# A helical minibinder for an Actinoplanes effector-binding domain

This site on an effector-binding domain-containing protein from Actinoplanes posed a mixed chemical problem. Its loops presented methionines, prolines and an isoleucine beside aromatic side chains, and among these nonpolar groups lay acidic residues and exposed backbone. A binder had to cover the greasy surface without leaving polar atoms buried and unpaired.

Target sequence: MEPTIVQCAEQPYVGRRESITMIEFARVADHLPTMFSGLAQRGVHVTGAPFFRYRMIDMAAEMVVEAGIPVAGPVQVEPPLFVDKLPAGRYATVTHVGHPDGLMAVTARLLDWAQRKGLAWDMTPTPTGERWSARLEILMTNPAEQPDMHKWETVLLFKLAD

Starting binder, 90 residues: GLEEVELKQPQLFQKSKTTALEKLNEAAQLEVEKKQFAKDNGVEELSPEDEEKFEEMREKIVEKFDGKFGKLAEVREEIMKEYREEKAKQ

The predicted pose of the binder on its target:
């Protein structure tokens, strides 16, 4: 699909943050089932698909990644969970339909597209990496409803500089 | 050195992400299996004790089949057989 620019409103979410190495993505992804069940038990209204939010991308050190579940407004949670917000503003977005193996290529395509358009990310370089305001991978497909990962939909949603 | 790590890291990270998401899919399928198992036994939800036993039996059966999830119907039927046999002993 072709990338586009969208305007998003501020979005509250319940998060769980991990500092991980390149081979430890499960440490953040594994939180999603228990996060959903905990919110359901407390009667918290979930308003959208779960996502991963990249706070720090540092190939020489550690990635700082959150698992997030969007909610309608302020909720009370217990550590290590927290409540935060996705910033309002412009985002570059593209939808991947297919197995998550394709996400590396789709990410590269979105980054190249934005560069060709002269767009600037809401990102601050560090000596060895990048600190992002909001860089998301949104899991649009419920695995319980679609076990065939080749039919999954994943939305990339990367915050642009204002 | 650092250059080699940098050239390999996108592929390593993508592989780690794929593995993690496959695990999430497996967990979702486990929940679907538990719900169908409860329904087959005439209950809306398994008791905590029965849920524990279901997970133990499933682990043993999945290990026997070398973790192949494409055979969910066969795995479910073998779990049902073992569960009924265990219940009949009690």
């Amino acid at each position: 699909m072709e990338p586009t620019i969208v305007q998003c409103a501020e979005q509250p979410y319940v998060g769980r943050r991990e500092s991980i190495t390149m081979i430890e993505f499960a440490r953040v992804a594994d939180h999603l089932p228990t996060m959903f069940s905990g919110l359901a038990q407390r009667g918290v209204h979930v308003t959208g698909a779960p996502f991963f939010r990249y706070r720090m991308i540092d190939m020489a050190a550690e990635m700082v990644v959150e698992a997030g579940i969007p909610v309608a407004g302020p909720v009370q949670v217990e550590p290590p969970l927290f409540v935060d917000k996705l910033p309002a503003g412009r985002y570059a977005t593209v939808t991947h339909v297919g197995h998550p193996d394709g996400l590396m290529a789709v990410t590269a395509r979105l980054l190249d597209w934005a560069q060709r358009k002269g767009l600037a990310w809401d990102m601050t370089p560090t000596p060895t990496g990048e600190r992002w305001s909001a860089r998301l991978e949104i899991l649009m497909t419920n695995p319980a409803e679609q076990p065939d990962m080749h039919k999954w939909e994943t939305v990339l949603l990367f915050k642009l500089a204002d | 050195g650092l250059e080699e790590v940098e050239l390999k890291q996108p592929q390593l990270f993508q592989k780690s992400k794929t593995t993690a998401l496959e695990k999430l899919n497996e967990a979702a399928q486990l929940e679907v299996e538990k719900k169908q198992f409860a329904k087959d036994n005439g209950v809306e939800e398994l008791s905590p004790e029965d849920e524990e036993k279901f997970e133990e039996m499933r682990e043993k059966i999945v290990e026997k089949f070398d973790g192949k999830f494409g055979k969910l119907a066969e795995v479910r039927e073998e779990i049902m057989k073992e569960y009924r046999e265990e219940k009949a002993k009690q």

All structures and outcomes here were computed rather than measured, and each change in predicted binding reflects how a model judged that variant's interface.

In the starting complex, the binder's first helix supplied the contacts. Binder F13 sat among target M22, F25, Y54 and M63, while binder K17 formed a salt bridge with target E137 and a hydrogen bond with target Y54. Farther along, binder L21 lay against target F52, P100 and L139, and binder N25 and Q29 hydrogen bonded to the backbone of target P147 and P143, respectively.

## The middle of the first helix

Step 1, S16N + A27L, was strongly favored by the calculation and became the best design so far, carrying both mutations forward. Binder S16 had hydrogen bonded to the backbone of target I23, E24 and F25 and rested against I23. Asparagine kept those interactions and also reached target M22. Binder position 27 had no lasting contact with the target as either alanine or leucine.

Elsewhere, binder F13, F69 and R76 gained contacts with target M59, A26 and T21, respectively, drawing the second helix into the interface. Binder K23 lost its packing against target D30 but kept the salt bridge. This step alone could not assign the gain to either mutation.

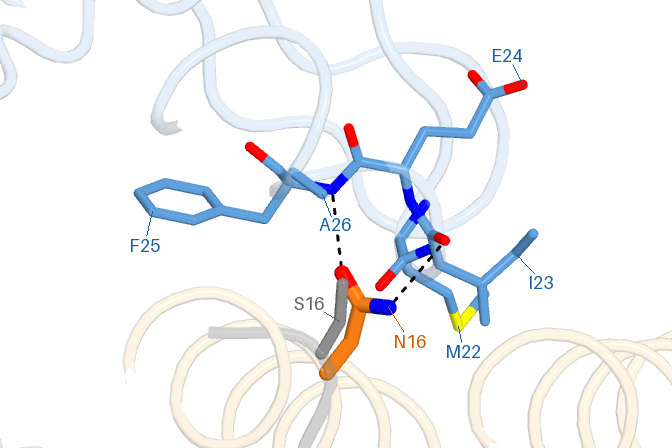
Binder S16N, with the old side chain in gray, the new one in orange, and target M22, I23, E24, F25 and A26 in blue. Throughout, dashed lines are the polar contacts of just the one model drawn; only those that persist from model to model count as bonds in the text.

Step 2, T18I, ranked about the same as the best design so far and was not kept. Binder T18 had hydrogen bonded to target D101. Isoleucine gave up that bond but lay against both target P100 and D101, while binder Q14 lost its bond to the backbone of target M104. Added nonpolar contact may have offset the polar losses.

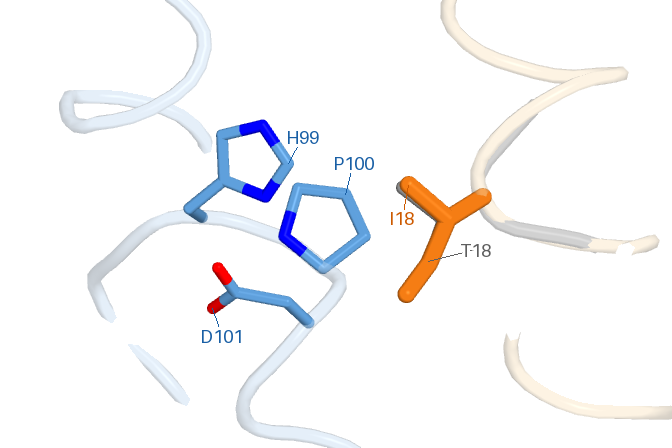
Binder T18I beside target H99, P100 and D101.

## Around target M22 and I23

In step 3, R76E left the ranking essentially unchanged and was set aside. Binder R76, on the second helix, had lain along target T21, M22 and I23. Glutamate retained M22 and I23, and binder M80 gained contact with target M22. Tolerance of a charge reversal suggested that the positive charge contributed little.

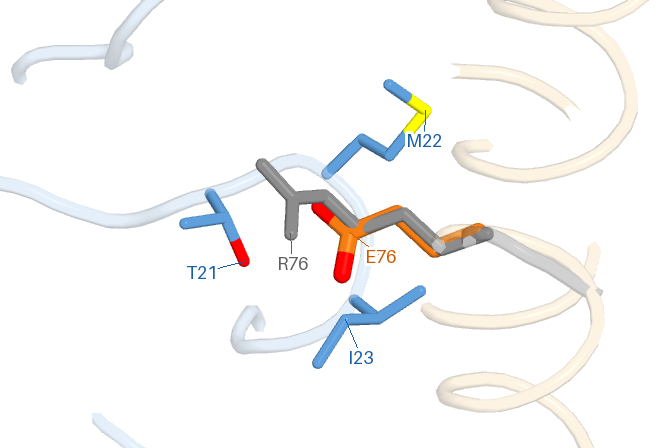
Binder R76E with target T21, M22 and I23.

Step 4, L72V, was predicted to destabilize the complex, so leucine stayed. Binder L72 had only grazed target I23, whereas valine settled against it, and binder N25 added packing with target P147. These gains did not explain the result. Valine's smaller size or lower helix propensity may have weakened the binder's own structure.

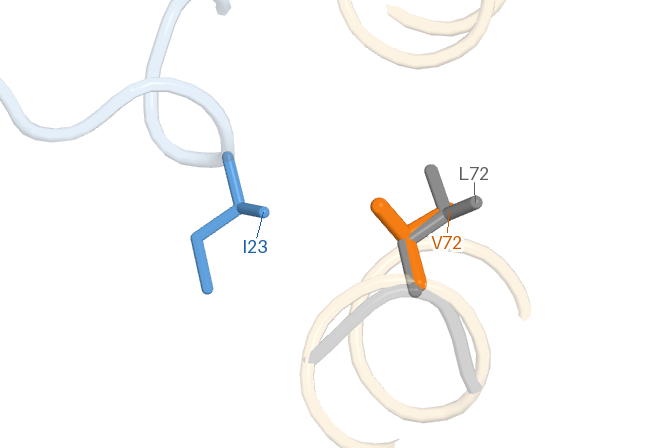
Binder L72V next to target I23.

The reversion N16S, step 5, made no clear difference to the calculation, and N16 was retained. Serine hydrogen bonded to the backbone of target M22, I23 and F25, where asparagine had used I23, E24 and F25. Either small polar side chain evidently suited this stretch of backbone.

This variant differed from the start only by A27L, which pointed to that leucine as the main source of the gain in step 1. With no persistent target contact, it presumably acted indirectly, perhaps by steadying the binder's helices against each other.

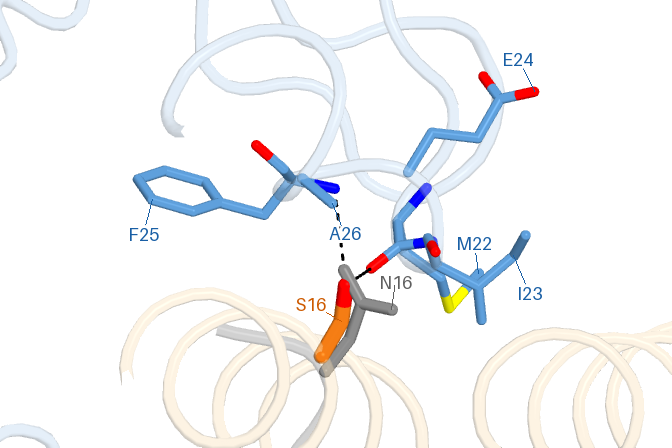
Binder N16S alongside the target segment from M22 to A26.

## The target M104 patch and the M22 loop

Step 6, Q14F + R76A, ranked level with the best design so far, and neither mutation was adopted. Binder Q14 had touched target M104 and hydrogen bonded to the backbone of target P100 and M104. Phenylalanine replaced those bonds with packing against target L103, M104 and T107, and binder T18 lost its bond to target D101. Alanine at binder position 76 reached only target I23. The patch appeared to accept nonpolar coverage in place of hydrogen bonds, although opposing effects of the two mutations could not be excluded.

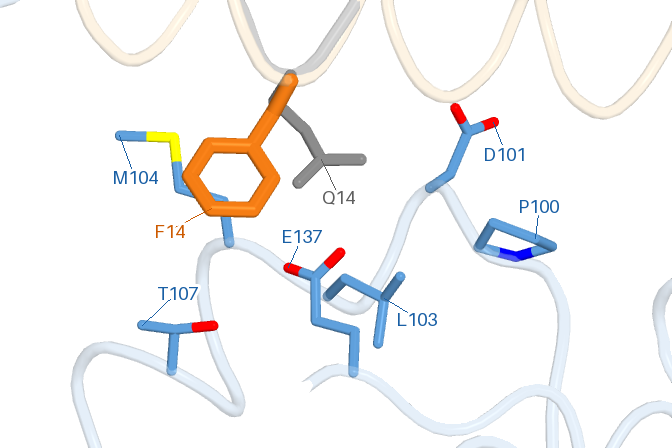
Binder Q14F among target P100, D101, L103, M104, T107 and E137.

The calculation was indifferent to step 7, P10A + L12E, and the pair was dropped. Binder P10 had been at the edge of contact with target M59 and M104, and alanine sat more closely against M104. Binder L12 had covered target M22 and I23, but glutamate only brushed M22. A carboxylate is a poor partner for those nonpolar side chains, so a loss there could have masked a gain at position 10.

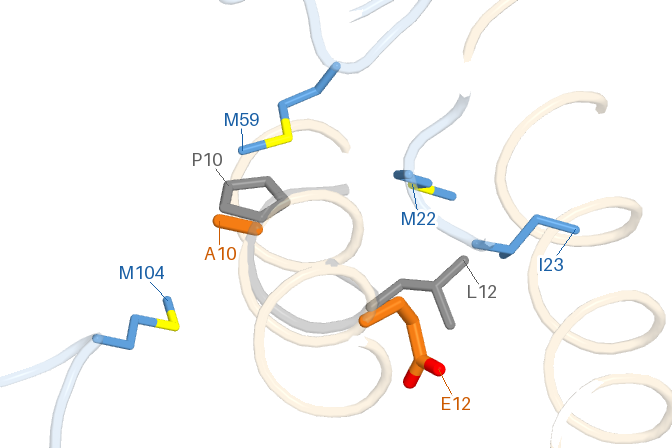
Binder P10A + L12E with target M22, I23, M59 and M104.

Step 8, R76Y, was predicted to leave the stability of the complex much as it was, and arginine remained. Tyrosine covered the same target residues, T21, M22 and I23, while binder Y83 picked up target A60. Basic, acidic and aromatic side chains had now ranked alike here, suggesting a permissive edge of the interface.

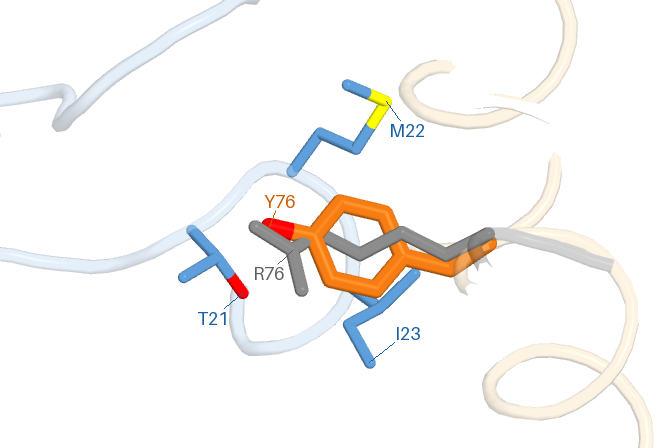
Binder R76Y against target T21, M22 and I23.

Step 9, N16Y + T18F, was disfavored and discarded. Tyrosine at binder position 16 lay against target I23, E24 and F25 but kept a backbone hydrogen bond only with I23. Phenylalanine at binder position 18 covered target H99, P100 and D101, without threonine's bond to D101. Binder E22 gained a hydrogen bond to target H99, but binder L12 left target I23, binder R76 left target T21, and binder Q14 lost its bond to target M104. The rings probably disturbed a close polar fit, though neither could be blamed separately.

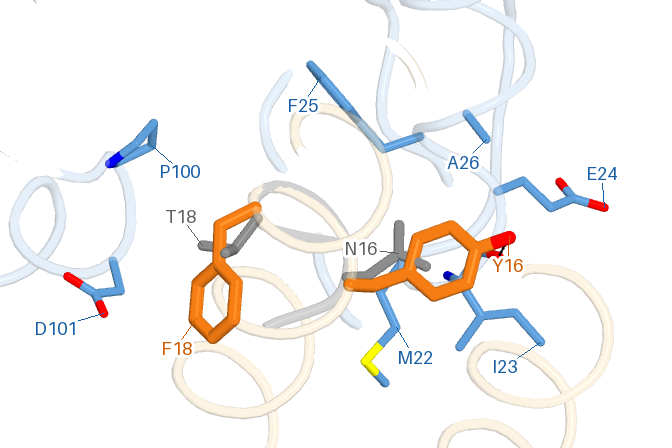
Binder N16Y + T18F with target M22 through A26, P100 and D101.

With Q14S + E22D, step 10, the ranking held steady and the best design so far stood. Serine at binder position 14 still touched target M104 but lacked glutamine's backbone hydrogen bonds. Aspartate at binder position 22 met target M149, as glutamate had. Together with step 6, this suggested that the bonds made by binder Q14 were dispensable.

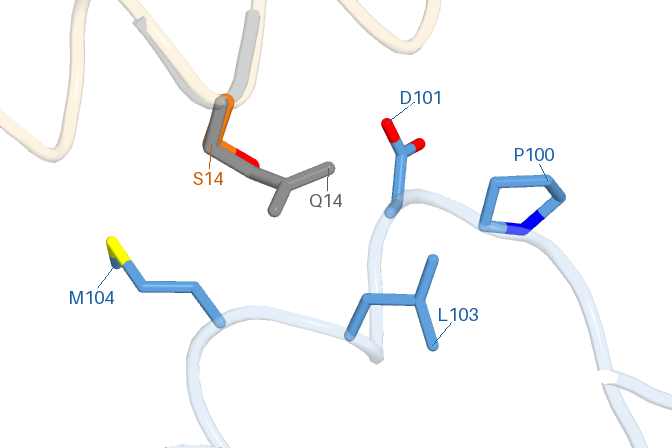
Binder Q14S near target P100, D101, L103 and M104.

## The flanks at target I23, P33 and M104

Step 11, L72I, was neither favored nor disfavored and was not taken forward. Isoleucine made fuller contact with target I23 than leucine had, while binder N16 lost target M22 and binder R76 lost target T21. Isoleucine and valine both branch at the beta carbon, and both reached I23, so the penalty in step 4 more plausibly came from lost volume than from branching.

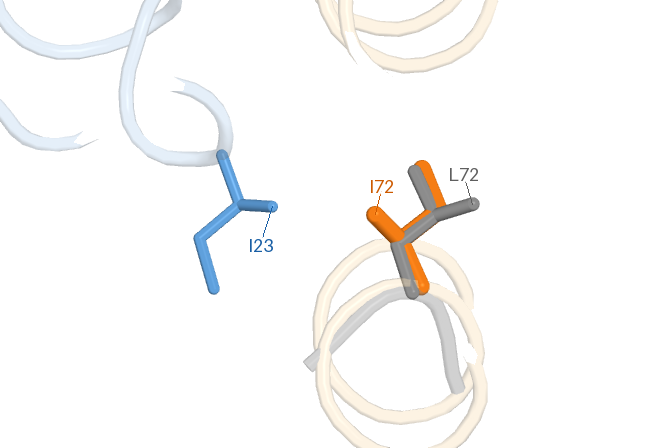
Binder L72I beside target I23.

L24A, in step 12, ranked on a par with the best design so far, which kept its leucine. Shortening the side chain removed its contact with target P33 and changed no others. That nonpolar contact apparently added little to predicted binding.

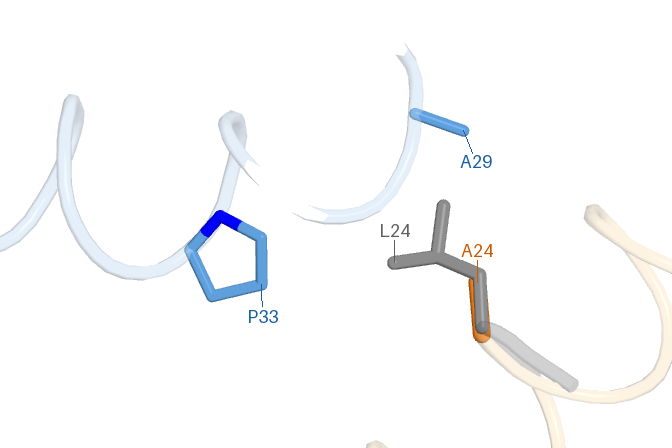
Binder L24A with target A29 and P33.

Step 13, P10A alone, was predicted to stabilize the complex and joined S16N + A27L in the best design so far. Alanine again rested against target M104, which proline had only skimmed. On the second helix, binder M80 gained target M22 and A60, and binder Y83 also reached A60, although these contacts had appeared in neutral steps too.

Replacing proline restores a backbone NH and removes a rigid ring, which may have let this end of the first helix seat better. The comparison with step 7 also implied that L12E had cancelled the benefit.

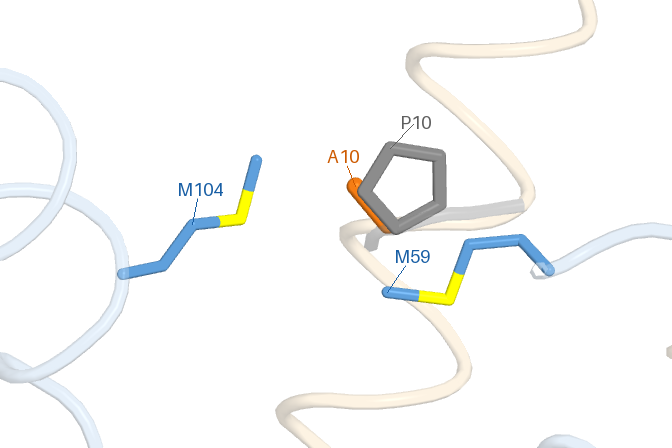
Binder P10A with target M59 and M104.

## Along the second helix

Step 14, A73S, produced no appreciable shift from the design that now carried A10, and it was left out. Both alanine and serine made only glancing contact with target I23, and the added hydroxyl found no hydrogen bond partner on the target.

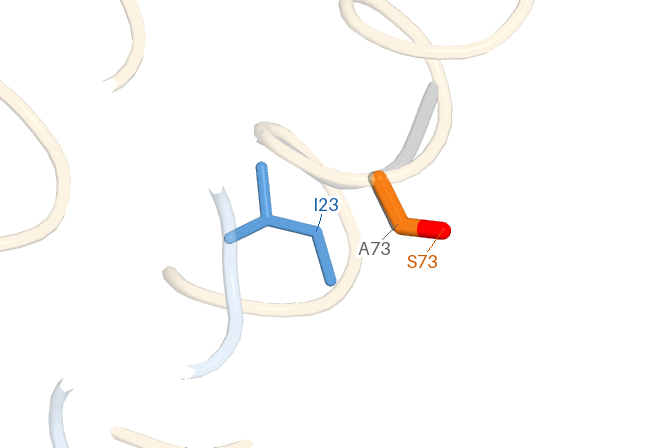
Binder A73S near target I23.

In step 15, M57K + F65Y ranked about the same, and neither mutation was retained. Neither binder position engaged the target consistently before or after. The added charge and hydroxyl seemed to be accommodated without altering the interface.

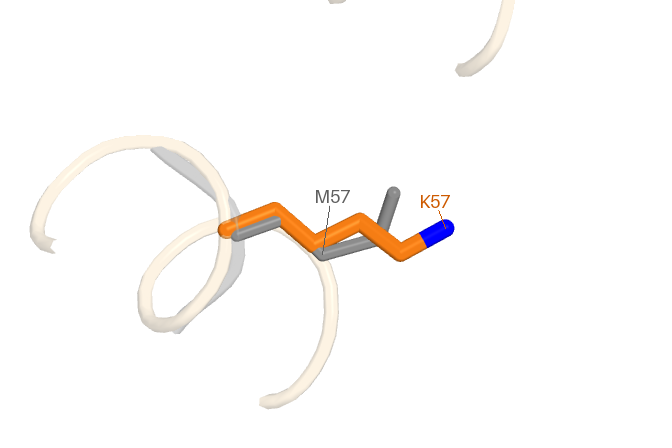
Binder M57K, with no target residue close enough to be drawn.

## The binding face of the first helix

Step 16, Q14R + N16W, ranked worse and was rejected. Arginine at binder position 14 exchanged glutamine's backbone hydrogen bonds for a salt bridge with target D101, while still touching target M104. Tryptophan at binder position 16 leaned on target I23 but lost all of asparagine's backbone bonds. Binder L12 also lost target I23, and binder M80 lost target M22.

Position 14 had tolerated other replacements, and both variants with a ring at position 16 were disfavored. Tryptophan was therefore the likelier cause, though no variant isolated it.

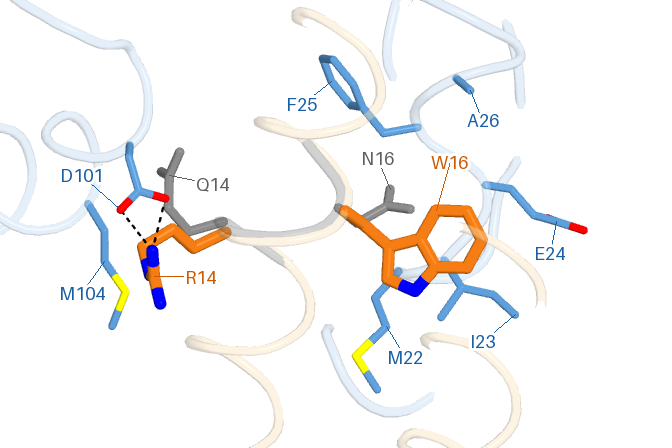
Binder Q14R + N16W with target M22 through A26, D101 and M104.

Step 17, A28L, had no evident effect on predicted stability and was not kept. Binder A28 had touched target P143, and leucine spanned both target P143 and P33. As in step 12, contact with P33 seemed to matter little.

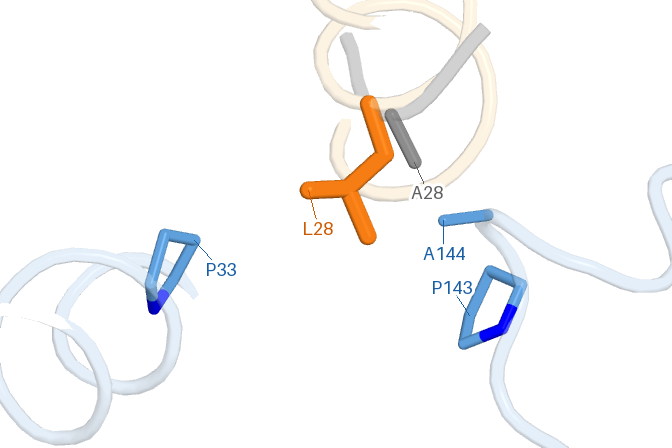
Binder A28L with target P33, P143 and A144.

## The whole interface

The best design overall came from step 13. It carried P10A + S16N + A27L, ranked far better than the start, and had a confidently predicted interface.

Final binder: GLEEVELKQAQLFQKNKTTALEKLNELAQLEVEKKQFAKDNGVEELSPEDEEKFEEMREKIVEKFDGKFGKLAEVREEIMKEYREEKAKQ

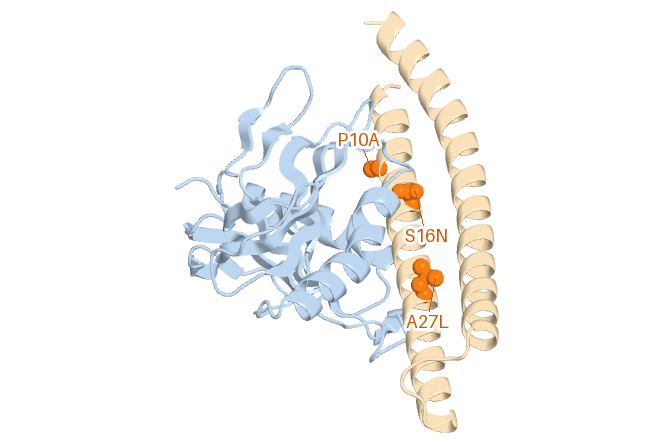
The final complex, with the target in pale blue, the binder in pale orange, and the side chains changed by P10A + S16N + A27L as orange spheres.

The predictions favored a binder whose first helix carried most of the interface. Its aromatic F13 filled the patch around target M22, F25, Y54 and M63, its K17 paired with target E137 and Y54, and its L21 covered target F52 and P100. The amides of binder N25 and Q29 met the backbone of target P147 and P143. These binder positions were never varied, so their importance was inferred from contacts alone.

Among the binder positions tested, the calculation favored alanine over proline at 10, leucine over glutamate at 12, and leucine at 27 despite its lack of direct contact. Position 16 was best served by a small hydrogen-bonding residue, asparagine or serine, and position 72 by leucine or isoleucine. Positions 14, 18, 22, 24, 28, 73 and 76 each accepted a replacement without gain. The predictions argued against a carboxylate at 12, valine at 72 and, with less certainty, bulky aromatics at 16, where the target's exposed backbone appeared to need a compact polar partner.